A phenylalanine on one of the target's strands lay between a loop and a helix of the starting binder, touched by both. The target was a PemK/MazF family toxin from a type II toxin-antitoxin system of a Planctomycetota bacterium, and the binder was a 71-residue minibinder. Every structure and binding effect described here was computed, not measured.

Target: MSFMPGDIVLISHAPYTNRLSAKARPCLVISGFQFNENGPDLFLAPISSVIRYGDTKQVVIESSDASFADTGLRVRSAIKCGAIFAYSKSQVCRKLGLVQSQILEQVTNKVIDILTTD

Starting binder: MKKIKLTKEQKDALADLLEKQEAKGIIPFIKNYTREQKAEAGLYMFQNGKEGDEKAAQKFINKAVELYKKQ

Predicted starting complex, target first:
Amino acid sequence: MSFMPGDIVLISHAPYTNRLSAKARPCLVISGFQFNENGPDLFLAPISSVIRYGDTKQVVIESSDASFADTGLRVRSAIKCGAIFAYSKSQVCRKLGLVQSQILEQVTNKVIDILTTD
Amino acid sequence: MKKIKLTKEQKDALADLLEKQEAKGIIPFIKNYTREQKAEAGLYMFQNGKEGDEKAAQKFINKAVELYKKQ
């Protein structure tokens, strides 16, 4: 299974959650093609329907966007850019969908800002 | 796909930045990466997959070097 930045994937064994609540979780692939191809890992951002107004570390995917159907998401959701993590490619359940390039660009810029802020 | 060749300073800057953020808990699960693996992750983490589109990777590299020079 190959991965591109902007893909939305499902994972069932998030390393930061309780094993007993191992529901499949949507995540955005933020790592670039070369990283994804050359090693065993992806960098992922969690996607959640819990949206906090005023949170500068999230990017909202509006259900009214023309590209929303391409995401495979069911409801308005937020990409949590402050909670990125590495995850094994071999443990990804499946691809769910993808985001449009404008959303990916917003996420990329936020992650860069978060990683470069003291 | 065009490859960016990192200078020694760029590699050190990326590794130092990612080690700093790992120590703060911001990017967990990279503690077992070597410094070279961290530099490579910093280079390729934001490459958006289009041939010749390295804008985000270069932006991140430039910011890492800027922070490195302030130490």

That phenylalanine was the target's F43. Elsewhere, the binder's three helices gathered around the target's final helix, which carries T108, I112, L115 and T116. Each variant was compared with the baseline, the best design up to that point.

## Tryptophan at 46

The first mutation was F to W at position 46, where the binder's second helix packed against the target's T108, V111 and I112. Predicted binding was weaker. Tryptophan kept those partners and added the target's L115, so the contacts alone did not explain the loss.

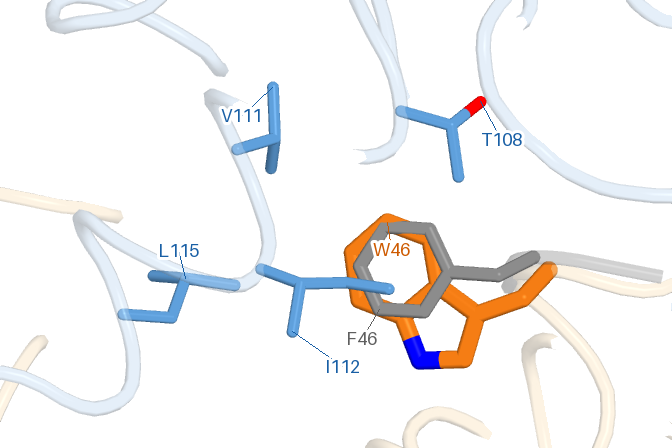
F to W at position 46 beside the target's T108, V111, I112 and L115, with the old side chain gray, the new one orange and target residues blue. Here and below, any dashes link polar atoms that lie close in one sampled model; the discussion ignores those that don't recur across predictions.

## Positions 48 and 56

This variant combined N to R at position 48 with A to F at position 56. The loop asparagine had grazed the target's P5 and L104, and the third-helix alanine its T108 and I112. The pair was expected to hurt badly. No reliable pose emerged, and neither mutation could be singled out.

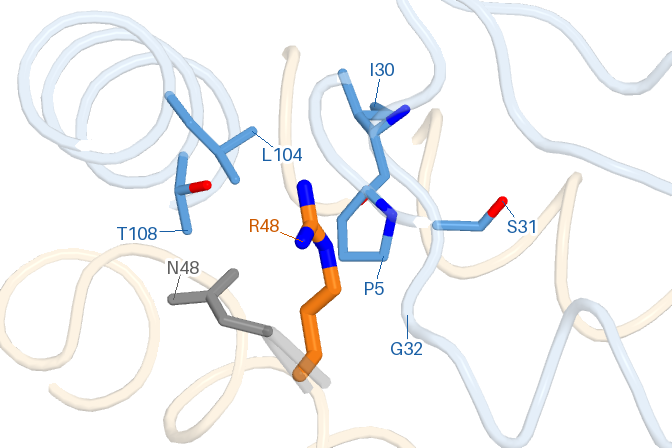
N to R at position 48, laid onto the baseline's pose near the target's P5, L104 and T108.

## Histidine at 46

Next came F to H at position 46, again replacing the ring against the target's T108, V111 and I112. It was predicted to be harmful. Histidine lost the target's V111, and neighboring backbone hydrogen bonds to its G32 and F33 disappeared. With both a larger and a more polar ring faring worse, phenylalanine seemed the closest fit.

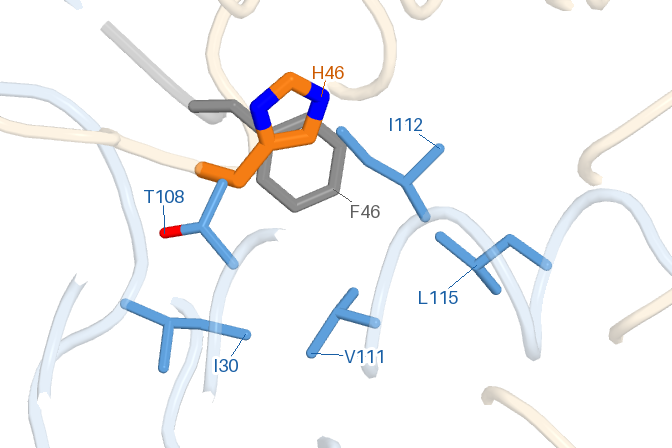
F to H at position 46, with the target's T108, V111 and I112.

## Serine at 45

M to S at position 45 replaced a second-helix residue that touched the target's F43 and made a backbone hydrogen bond with its G32. The variant was inferior by the score. Serine kept the ring contact but lost the bond, perhaps because methionine's long, flexible side chain had helped seat the helix.

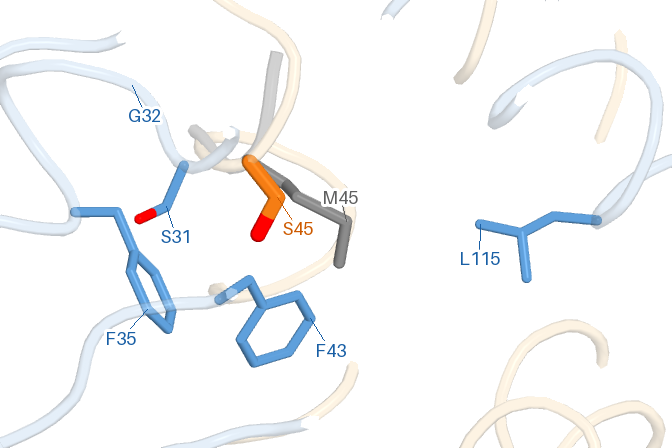
M to S at position 45, near the target's G32 and F43.

## Positions 28 and 48

Two loop mutations came together: P to N at position 28 and N to L at position 48. The proline had brushed the target's I84, F85 and A86, and the asparagine its P5 and L104. Predicted binding was far weaker. Without a dependable pose, there were no contacts to explain why.

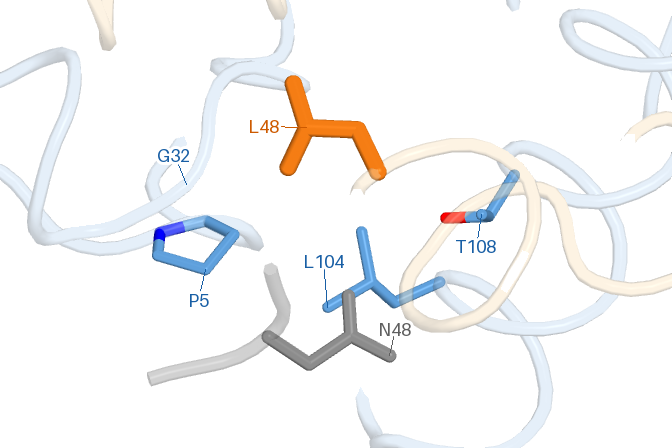
N to L at position 48, laid onto the baseline's pose near the target's P5 and L104.

## Positions 28 and 30

P to N at position 28, beside the target's I84 to A86, was now paired with I to S at position 30, which had packed on the target's F43. This variant was superior by the score and became the baseline.

The binder's N28 formed backbone hydrogen bonds with the target's I84 and A86 and packed on its F85. The new serine hydrogen-bonded to the target's D41, and the binder's I26 gained a backbone bond to the target's I84, though a few hydrophobic contacts were lost. Proline has no backbone NH, so replacing it plausibly let the loop pair with the target's backbone. Neither mutation was tested alone, however.

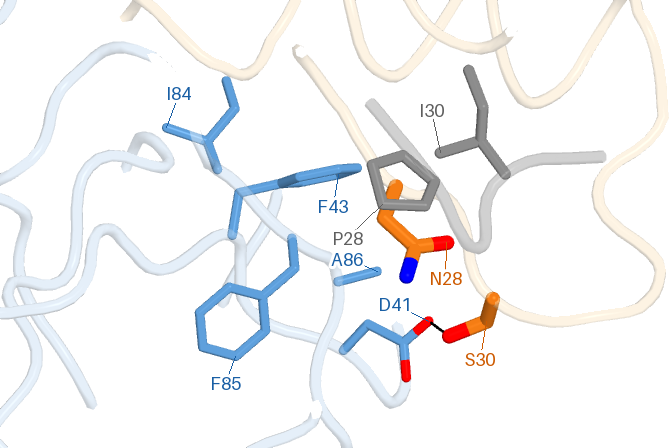
P to N at position 28 and I to S at position 30, with the target's D41, F43, I84, F85 and A86.

## Valine at 29

F to V at position 29 shrank a loop residue that now rested on the target's F43. The mutation was expected to hurt. Valine still reached that ring but probably covered it less well, and the binder's L18 lost touch with the target's L115.

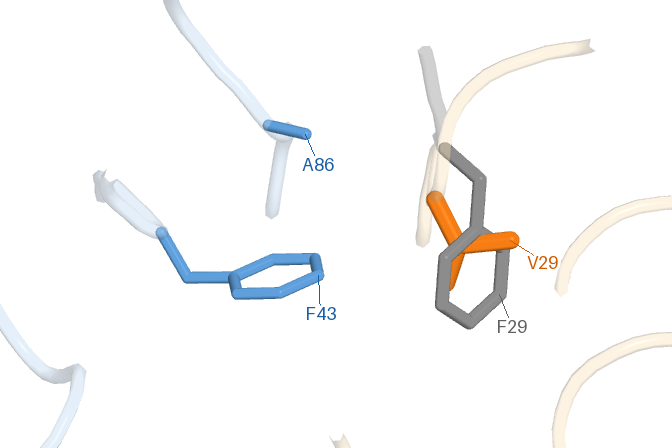
F to V at position 29, beside the target's F43 and A86.

## Positions 30 and 47

S to H at position 30 replaced a hydrogen-bond partner of the target's D41, while Q to P at position 47 changed a loop residue skimming the target's G32, F33 and Q34. Together they were predicted to be very harmful, and the binder's placement became uncertain. Histidine may have crowded its site, or proline may have distorted the loop.

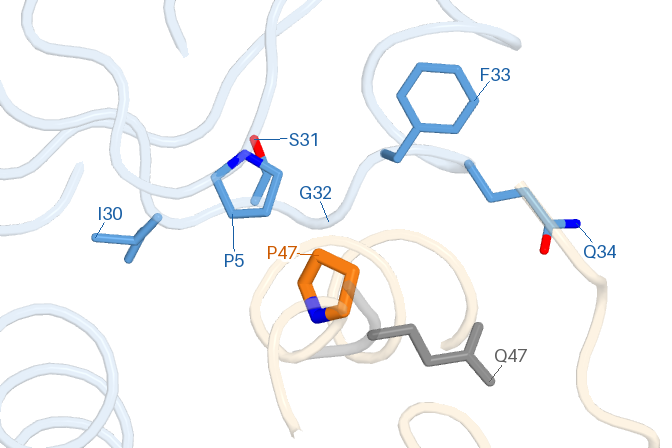
Q to P at position 47, laid onto the baseline's pose near the target's G32, F33 and Q34.

## Phenylalanine at 56

A to F at position 56 was tried alone, where alanine had scarcely reached the target's T108 and I112. Predicted binding was stronger, and the mutation was carried forward. The ring packed on the target's E105, T108 and I112, apparently filling empty space along that helix. The binder's K59 also gained a hydrogen bond to the target's N109.

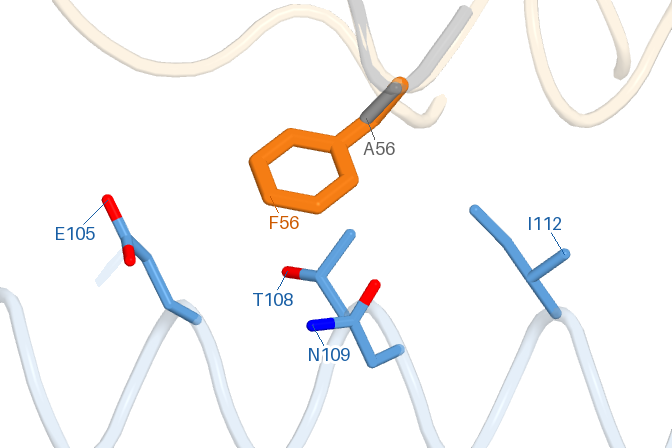
A to F at position 56, with the target's E105, T108, N109 and I112.

## Leucine at 56

F to L at position 56 then replaced the ring lying on the target's E105, T108 and I112. By the score, the result was inferior. Leucine made only glancing contact, and the bond to the target's N109 went. As with alanine, being nonpolar seemed insufficient without the reach of a ring.

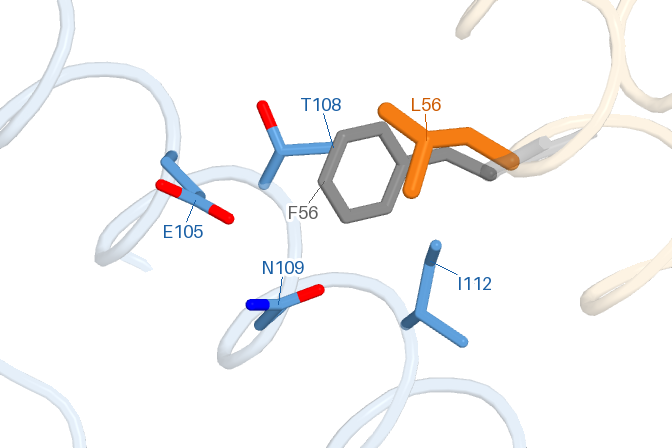
F to L at position 56, with the target's E105, T108, N109 and I112.

## Positions 45 and 60

This variant joined M to Y at position 45 with F to A at position 60. Methionine had packed on the target's I30 and F43, and the third-helix phenylalanine on its I112, L115 and T116. Predicted binding fell sharply. Tyrosine merely brushed the target's G32, and alanine its T116. Lost packing at both sites was the likely cause, in unknown proportions.

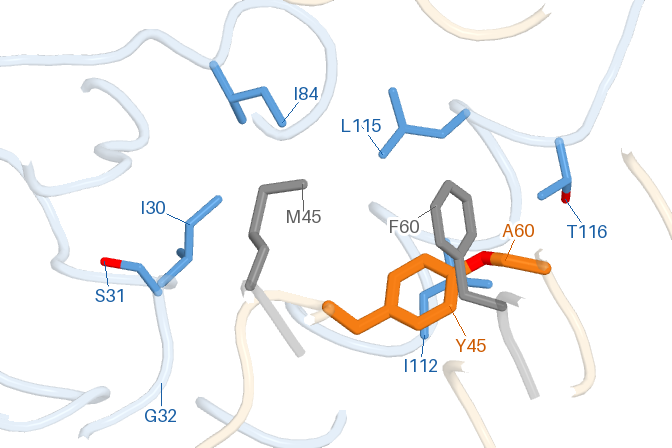
M to Y at position 45 and F to A at position 60, with the target's I30, G32, I112, L115 and T116.

## Positions 33 and 68

Y to F at position 33 came with Y to K at position 68. The first tyrosine, in a loop, had hydrogen-bonded to the target's D41 and packed on its F43 and A86; the second had no lasting target contact. The combination was expected to hurt greatly and gave no trustworthy pose. The missing hydroxyl at 33 was a natural suspect, but the lysine could have disturbed the binder's own fold.

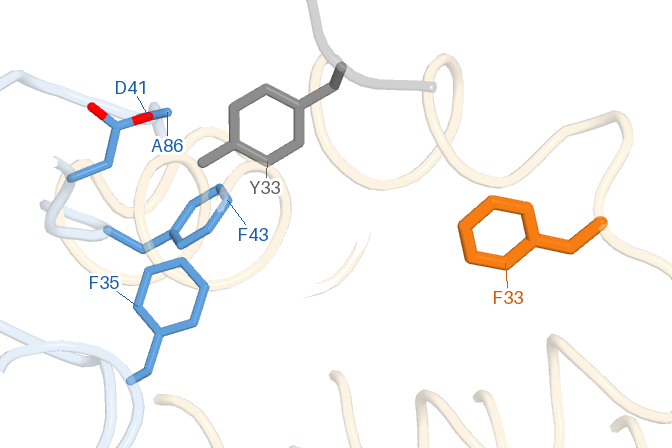
Y to F at position 33, laid onto the baseline's pose near the target's D41, F43 and A86.

## Arginine at 48

N to R at position 48 returned alone, replacing light contact with the target's P5, L104 and T108. It was predicted to be helpful and joined the baseline. Arginine packed on those residues and hydrogen-bonded to the target's T108 and the backbone of its I30, taking over as the binder's F46 left that threonine. A long stem with a polar tip seemed to suit this mixed surface.

The baseline now held both R48 and F56, a pair that had fared badly in the starting design. The intervening mutations at 28 and 30 may have made the difference.

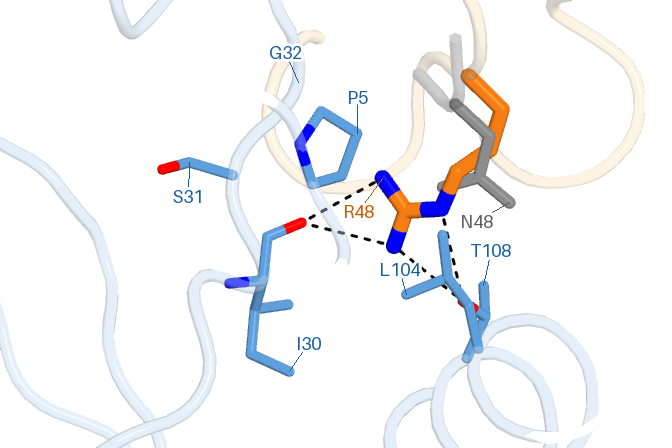
N to R at position 48, with the target's P5, I30, L104 and T108.

## Lysine at 17

L to K at position 17 altered a first-helix residue packed on the target's L115. Predicted binding was about the same, so the baseline stayed. Lysine formed a salt bridge with the target's D118 instead, apparently an even trade.

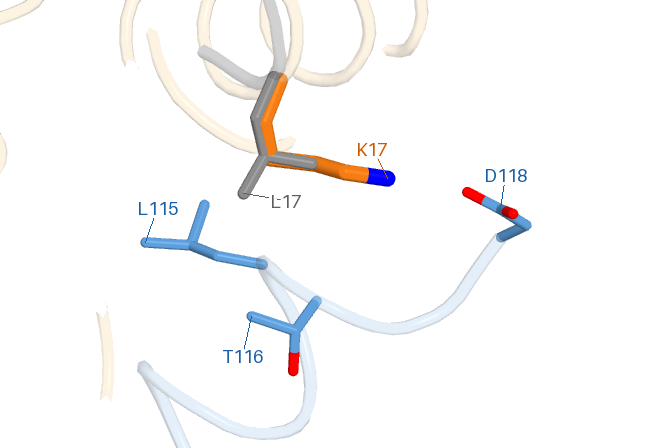
L to K at position 17, near the target's L115 and D118.

## Histidine at 60

F to H at position 60 changed the ring covering the target's I112, L115 and T116. The variant was far inferior by the score. Histidine only grazed the target's I112, and the salt bridge from the binder's K20 to the target's D118 was among other losses. In line with the alanine variant, this patch appeared to need a large nonpolar side chain.

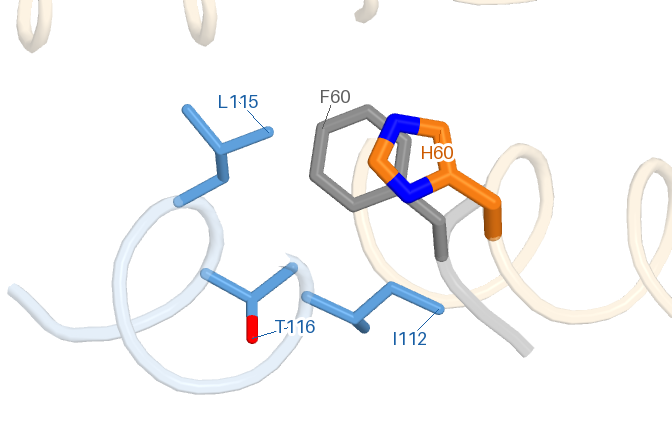
F to H at position 60, with the target's I112, L115 and T116.

## Leucine at 26

I to L at position 26 changed a loop residue that packed on the target's G82 and I114 and shared a backbone hydrogen bond with its I84. The swap was predicted to be harmless but no improvement, and was not kept. Leucine, similar in size and chemistry, preserved those contacts, although a few elsewhere slipped.

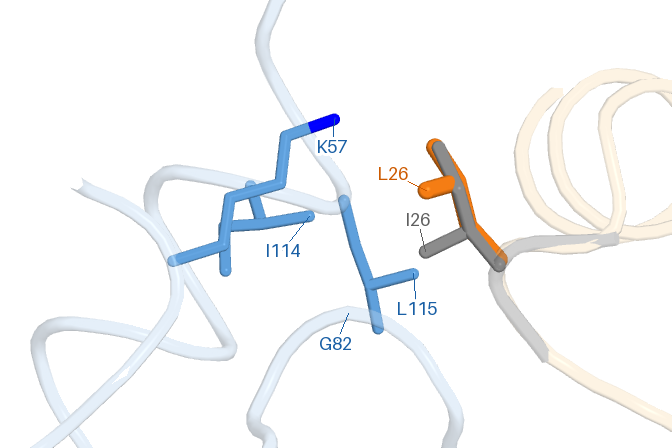
I to L at position 26, near the target's G82 and I114.

## What the predictions favor

The best design carried P to N at position 28, I to S at position 30, N to R at position 48 and A to F at position 56. It was far superior to the start by the score, with a confidently modelled interface.

Final binder: MKKIKLTKEQKDALADLLEKQEAKGIINFSKNYTREQKAEAGLYMFQRGKEGDEKFAQKFINKAVELYKKQ

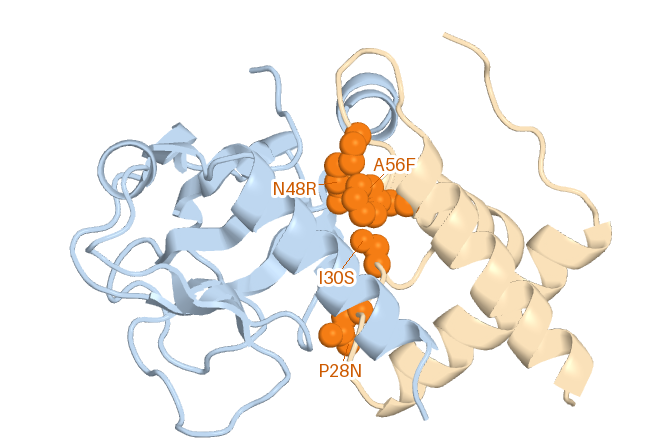
The final complex, with the target pale blue, the binder pale orange and side chains that differ from the start as orange spheres.

Along the target's final helix, the predictions favored phenylalanines at binder positions 46, 56 and 60, with an arginine at 48 offering both packing and hydrogen bonds. Around the target's F43 and I30, they favored the binder's F29 and M45. They also favored a loop whose backbone at 26 and 28 could pair with the target's I84 and A86, and the best design retained Y33 as a partner for the target's D41. Binder positions 17 and 26 each tolerated a swap.

The predictions argued against shrinking the binder's side chains at 29, 45 or 56, against histidine at 46 or 60, and against tryptophan at 46. Proline at 47 and removal of the hydroxyl at 33 remained suspect, though each was seen only alongside another mutation.